# Shaping a Minibinder Against Guanylate Kinase

The target is a guanylate kinase from Actinomycetota, an enzyme that phosphorylates GMP to make GDP. The starting design is a 63-residue minibinder.

Target sequence: MRRGRLIVVSGPSGAGKSTLIRAALDAVPQLAYSVSATTRAPRPGEVNGRDYIFLSREEFERWIREGRFLEWAEYSGNLYGTPAHRVEEYLESGLSVILEIELQGARKVRRKRPDAVMIFVRAPSLEETRRRLEGRATESEDAVQRRLATAVEEVAARDEFDCEVVNDDYERAREEMIEIMRRIVAGGDPC

Starting binder sequence: MELSEEEKRILSDFLHENLGYPREFIEFFTDEALESKYEFLREAGIGEDFEDFYAEMDRARRQ

Computed backbone of the complex, before any changes:
Amino acid sequence: MRRGRLIVVSGPSGAGKSTLIRAALDAVPQLAYSVSATTRAPRPGEVNGRDYIFLSREEFERWIREGRFLEWAEYSGNLYGTPAHRVEEYLESGLSVILEIELQGARKVRRKRPDAVMIFVRAPSLEETRRRLEGRATESEDAVQRRLATAVEEVAARDEFDCEVVNDDYERAREEMIEIMRRIVAGGDPC
Amino acid sequence: MELSEEEKRILSDFLHENLGYPREFIEFFTDEALESKYEFLREAGIGEDFEDFYAEMDRARRQ
């Protein structure tokens, strides 16, 4: 059995990463999913081991010292990290592993694992959306801010990621993500 | 190969506990997707934990 590939899926909150990852996990049997660890307290409805592995800060820092993270980073006063041991077991077993992580963590993975496949998921830009609507473009403050965020996202994808998936139409984006994942697990070029 | 309700439960628990799948993702999987995952795992023959899993699945199939 061929060693699996490490797959990083990143992108802004609300871009639909989880929905596209779920579609890939449904359609591509060779995949595993890595649950992140965090020092953030669970929110109502979150379950330890399902949403995150919830650790105290002391426990998290001990895991750092013991080398138990593939990557870790701090955001808004909390630590987030990818447990390394389970990832290596999956890869050696021939499963490709999806890491759903934010951009800072994705950059750390790229530096440590240059063979990792980096996928950026984003929402369509305001200009892409406007082209689909009949002549109803307006430049509200919210529209300007979304345009700026989109431009930053496009630069990140162009410079740092192997693939970009625009979640413009769910069925189209779903099929694109599944195809990318199939190429990855077959050992082919991701994009 | 069709999976019984008990087999689907066993497989779903395995996907969550051993392969990291969030349970809410598994809830959206079709029976065909679950069957495909089981076929892959069995063909791959992965790990000691997988041997216990396979024994449990085999027992469930005989019922």

The target site spans helical residues between Ser18 and Asp26 and between Arg86 and Ser93, a strand from Leu31 to Tyr33, and nearby loops that carry Pro29, Arg50, Asp51 and Leu95.

All structures and binding effects here are computed estimates, still to be confirmed by experiment. Each round mutates the template, meaning the best design so far, and is judged against it.

## 1. Positions 20 and 44

Mutating binder Gly20 to Phe in a loop and Ala44 to Leu in helix 3 is computed to be unfavorable. Both add hydrophobic bulk, but neither the starting design nor the variant can be placed reliably on the target. No contacts explain the result, and the effects of the mutations cannot be separated.

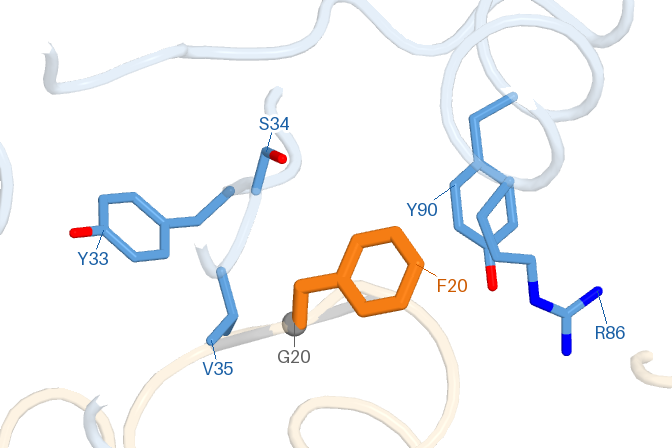
Binder Gly20 to Phe near target Tyr33, Val35 and Tyr90, with the old side chain gray, the new one orange and target residues blue. In every panel, a dashed line is a polar contact in that particular model; some don't hold up in repeat predictions, and the text doesn't count them.

## 2. Position 40

Changing Phe40 to His in the binder's helix 3 gives a predicted loss. The ring becomes smaller and more polar, but with the binding mode uncertain before and after, the cause stays open.

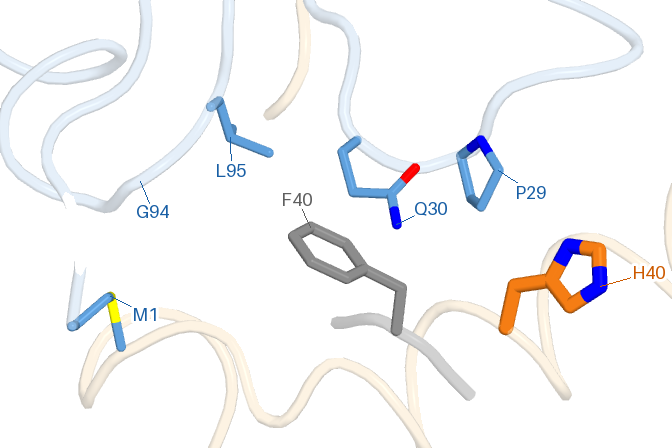
Binder Phe40 to His, with target Pro29, Gln30 and Leu95.

## 3. Positions 18 and 25

The binder with Asn18 to Val in helix 1 and Phe25 to Val in helix 2 ranks lower. Valine is a relatively poor helix former, which may matter at either position. The complex remains ill defined, so the starting design is still the template.

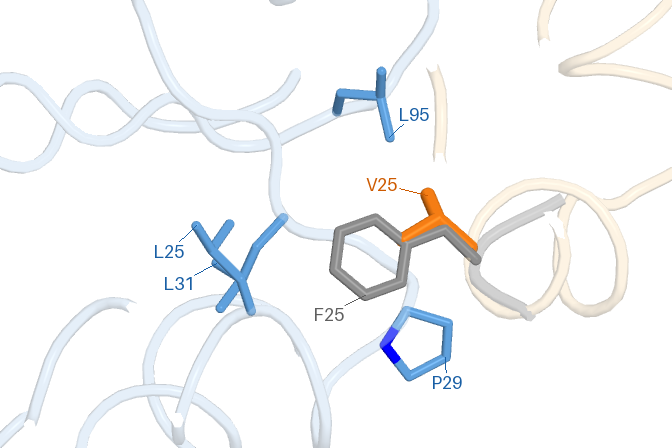
Binder Phe25 to Val near target Leu25, Pro29 and Leu31, with the old binder laid onto the new pose.

## 4. Positions 25 and 46

Together, Phe25 to Tyr in helix 2 and Ile46 to Leu in a binder loop are computed to be favorable. A well-defined complex now emerges. Binder Tyr25 lies against target Ser18, Arg22 and Leu25, while binder Leu46 meets target Leu95.

Tyrosine offers a ring and a hydroxyl to a patch that is part greasy and part polar, and leucine supplies a hydrophobic partner for another leucine. Neither mutation can be credited alone, and both enter the template.

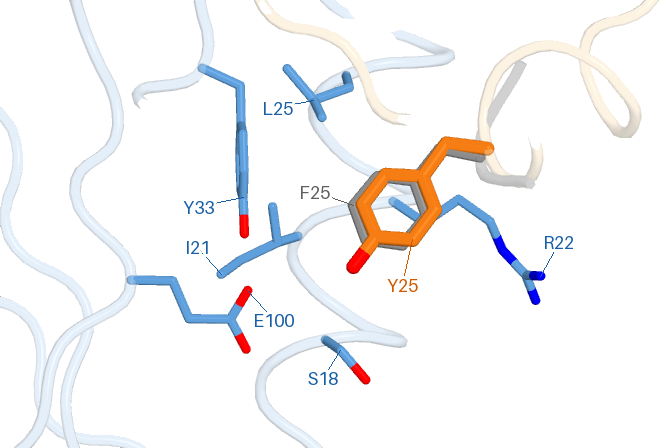
Binder Phe25 to Tyr, with target Ser18, Arg22 and Leu25.

## 5. Position 22

Replacing the binder's loop residue Pro22 with Ala brings a large predicted loss. Proline rests against target Tyr33, whereas the alanine variant has no dependable placement. Proline rings pair well with aromatic faces and restrict the backbone, so alanine probably gives up both contact and loop rigidity.

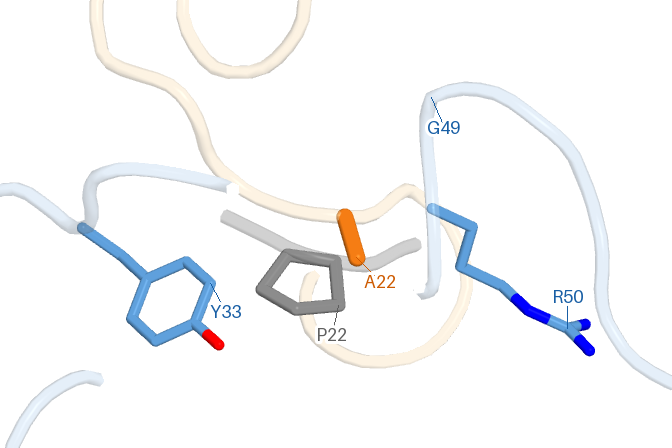
Binder Pro22 to Ala, with target Tyr33 and Arg50.

## 6. Position 25

With Tyr25 changed to Leu in helix 2, the binder ranks far lower. The tyrosine's contacts with target Ser18, Arg22 and Leu25 give way to an uncertain binding mode. Hydrophobicity alone seems insufficient here, since leucine lacks the reach, flat face and hydroxyl of tyrosine.

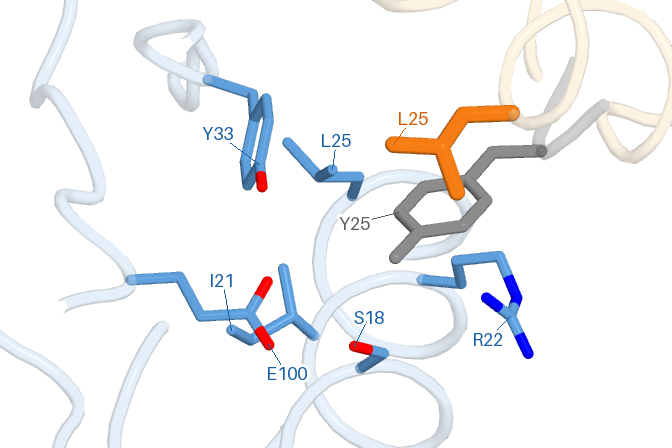
Binder Tyr25 to Leu beside target Ser18, Arg22 and Leu25.

## 7. Position 21

Tyr21 to Val, in the binder loop before helix 2, is computed to be strongly unfavorable. The tyrosine nestles against target Leu25 and Leu31 and hydrogen-bonds to the Leu31 backbone. With valine, the complex is no longer well defined. Its short, nonpolar side chain probably replaces neither the packing nor the hydrogen bond.

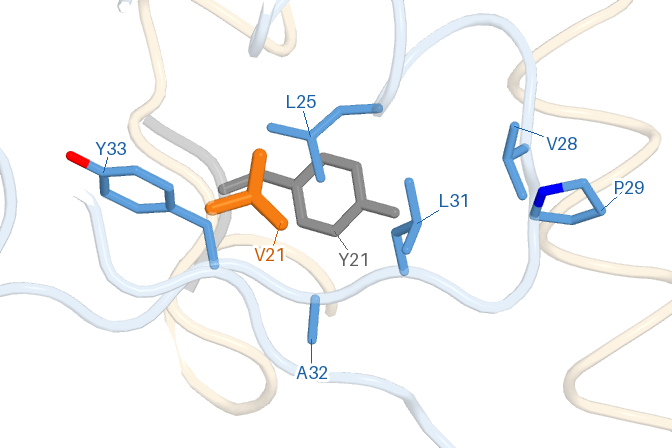
Binder Tyr21 to Val, with target Leu25, Leu31 and Tyr33.

## 8. Position 16

Mutating His16 to Asn in the binder's helix 1 yields a predicted gain. Both side chains lie against target Arg50, so the contacts do not explain the difference. The smaller amide may simply fit more easily beside the arginine. Asn16 is carried forward.

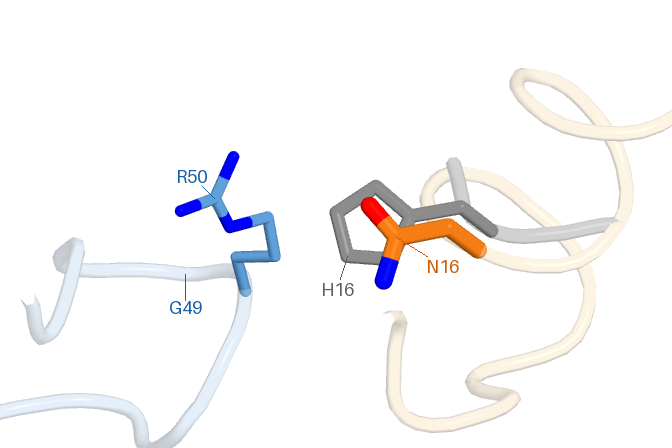
Binder His16 to Asn next to target Gly49 and Arg50.

## 9. Position 19

The helix 1 mutation Leu19 to Tyr ranks far lower than the template. Binder Leu19 fits against target Tyr90 and Leu95, and its backbone hydrogen-bonds to that of target Tyr33. The variant cannot be positioned with confidence. A longer, rigid ring plausibly crowds this hydrophobic spot and pulls the backbones out of register.

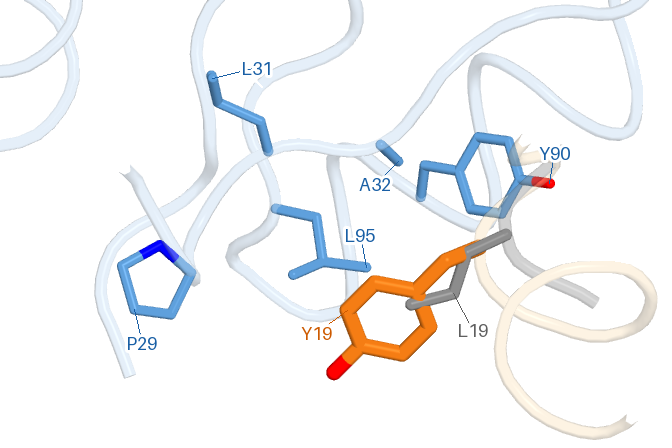
Binder Leu19 to Tyr among target Leu31, Ala32, Tyr90 and Leu95.

## 10. Position 20

Changing the binder's loop residue Gly20 to Tyr causes a large predicted loss. Glycine only grazes target Tyr33, Val35 and Tyr90, and tyrosine leaves the binding mode unresolved. Light contact need not mean spare room: the loop may need glycine's small size or its unusual backbone angles.

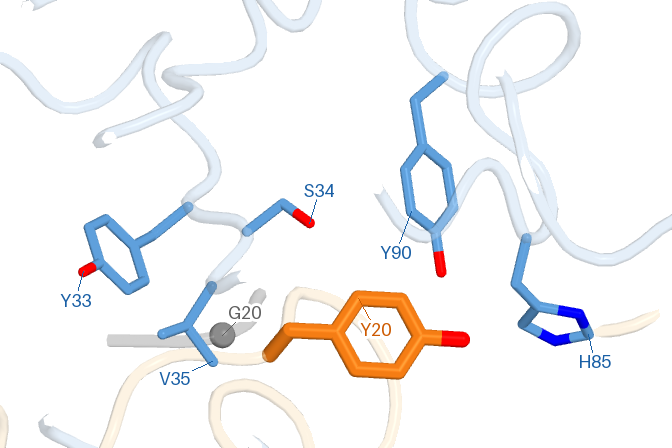
Binder Gly20 to Tyr, with target Tyr33, Val35 and Tyr90.

## 11. Position 16

Asn16 to Gly in helix 1 is computed to be favorable. Contact with target Arg50 dwindles, but new interactions appear elsewhere. Binder Arg23 forms a salt bridge with target Asp51 and a hydrogen bond to the backbone of target Gly45. Binder Tyr25 gains a hydrogen bond to the backbone of target Ser18.

Glycine usually destabilizes a helix, but removing this side chain may let the binder settle into a better position. Gly16 joins the template.

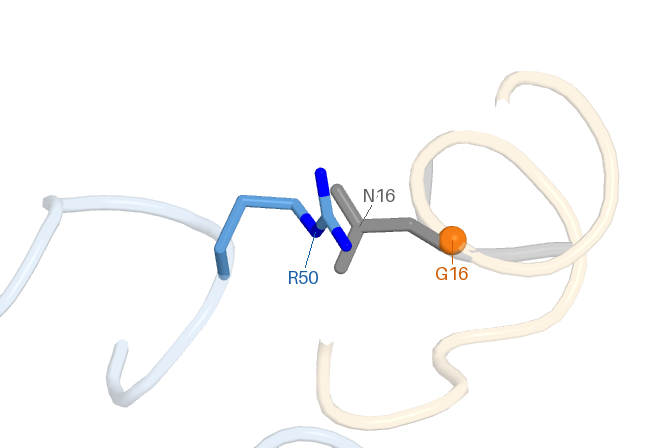
Binder Asn16 to Gly beside target Arg50.

## 12. Position 44

Ala44 to Leu in helix 3, now made alone, ranks lower. Alanine touches target Met1, and leucine also reaches target Ser93 and Leu95. Binder Ala33 gains contact with target Asp26 as well.

However, binder Arg23 loses its links to target Gly45 and Asp51, and binder Phe40 parts from target Met1. The added bulk appears to shift the binder, trading distant polar bonds for local packing. The template keeps Ala44.

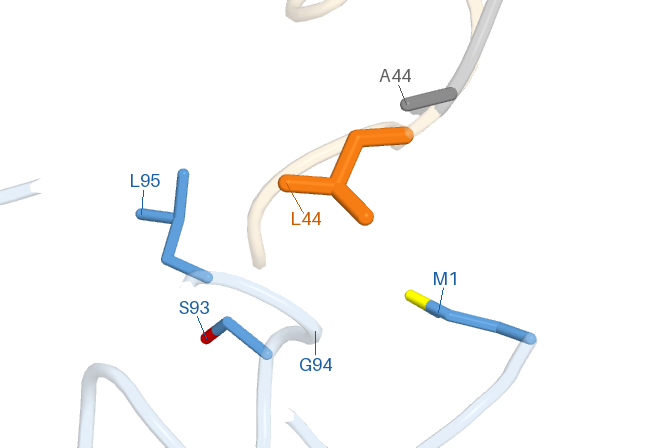
Binder Ala44 to Leu, with target Met1, Ser93 and Leu95.

## 13. Position 33

Replacing Ala33 with Thr in the binder's helix 3 produces a predicted gain. Alanine only skims target Asp26, while threonine sits against it and forms a hydrogen bond. A short hydroxyl-bearing side chain is a natural partner for a carboxylate, which likely explains the benefit. Thr33 is retained.

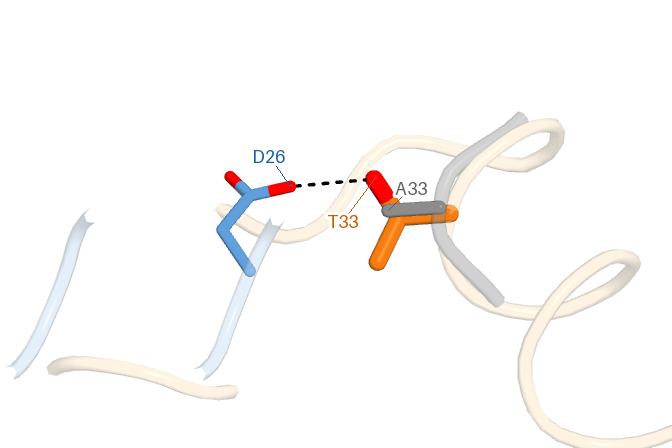
Binder Ala33 to Thr facing target Asp26.

## 14. Position 16

Returning Gly16 to Asn in helix 1 is computed to be strongly unfavorable. Either residue makes only marginal contact with target Arg50. Yet binder Arg23 loses its bonds to target Gly45 and Asp51, and binder Lys37 comes away from target Pro29. This mirrors round 11 and supports the inference that a side chain here disturbs how the whole binder sits.

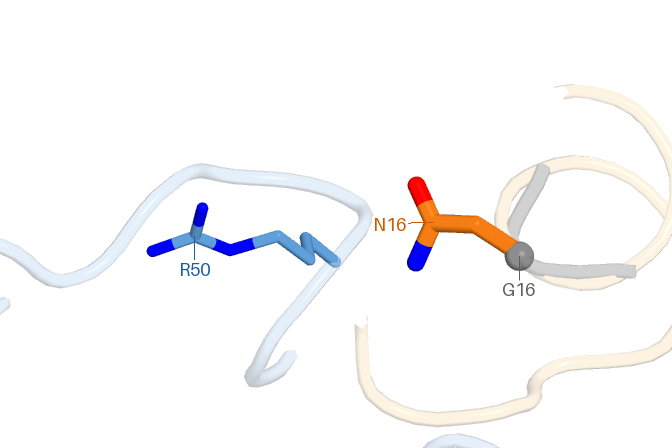
Binder Gly16 to Asn near target Arg50.

## 15. Position 40

On the current template, the helix 3 mutation Phe40 to His ranks far lower. Phenylalanine covers target Pro29, Gln30 and Leu95, and with histidine no reliable complex remains. The polar imidazole is probably a poor match for this largely nonpolar patch. The direction agrees with round 2, and Phe40 stays.

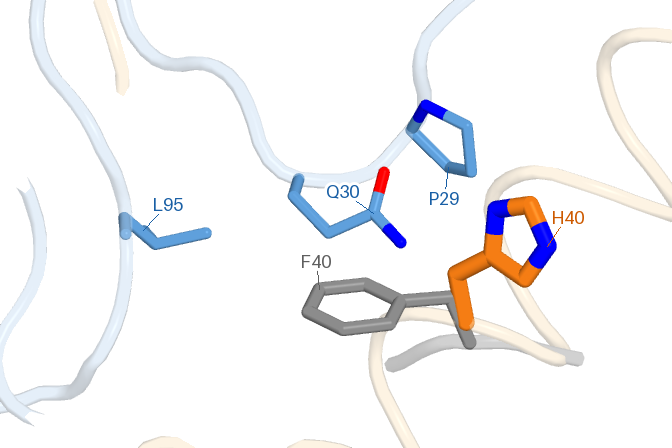
Binder Phe40 to His with target Pro29, Gln30 and Leu95, the variant laid onto the earlier design's pose.

## What the target asks of a binder

The best design comes from round 13 and carries His16 to Gly, Phe25 to Tyr, Ala33 to Thr and Ile46 to Leu. It ranks far higher than the start and has a confidently modelled interface.

Final binder sequence: MELSEEEKRILSDFLGENLGYPREYIEFFTDETLESKYEFLREAGLGEDFEDFYAEMDRARRQ

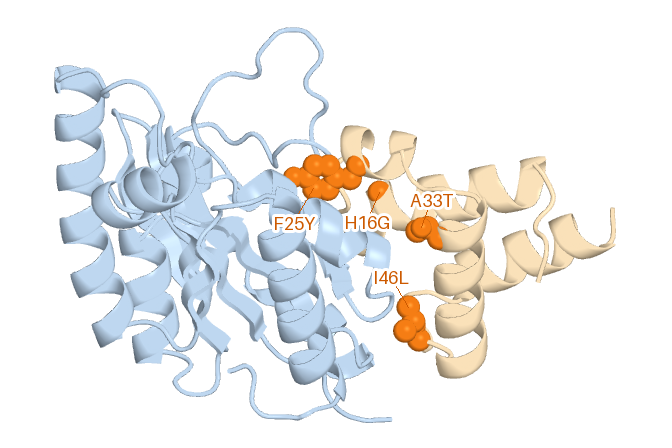
The final complex, with the target pale blue, the binder pale orange and the side chains that differ from the start as orange spheres.

The predictions favor a closely fitted segment from binder position 19 to 25. It has leucine at 19 against target Tyr90 and Leu95, glycine at 20, and proline at 22 against target Tyr33. Tyrosines at 21 and 25 combine packing around target Leu25 with hydrogen bonds to the target backbone.

Further along, the models favor phenylalanine at binder position 40 over target Pro29 and Leu95. Binder Leu46 also meets target Leu95, although its separate contribution is untested. The preferred polar contacts join binder Thr33 to target Asp26 and binder Arg23 to target Asp51, the latter accompanying glycine at binder position 16.

The predictions disfavor added bulk at binder positions 16, 19, 20 and 44, aliphatic replacements for the tyrosines at 21 and 25, alanine at 22 and histidine at 40. Extra local contact is best avoided when it comes at the cost of bonds elsewhere in the interface.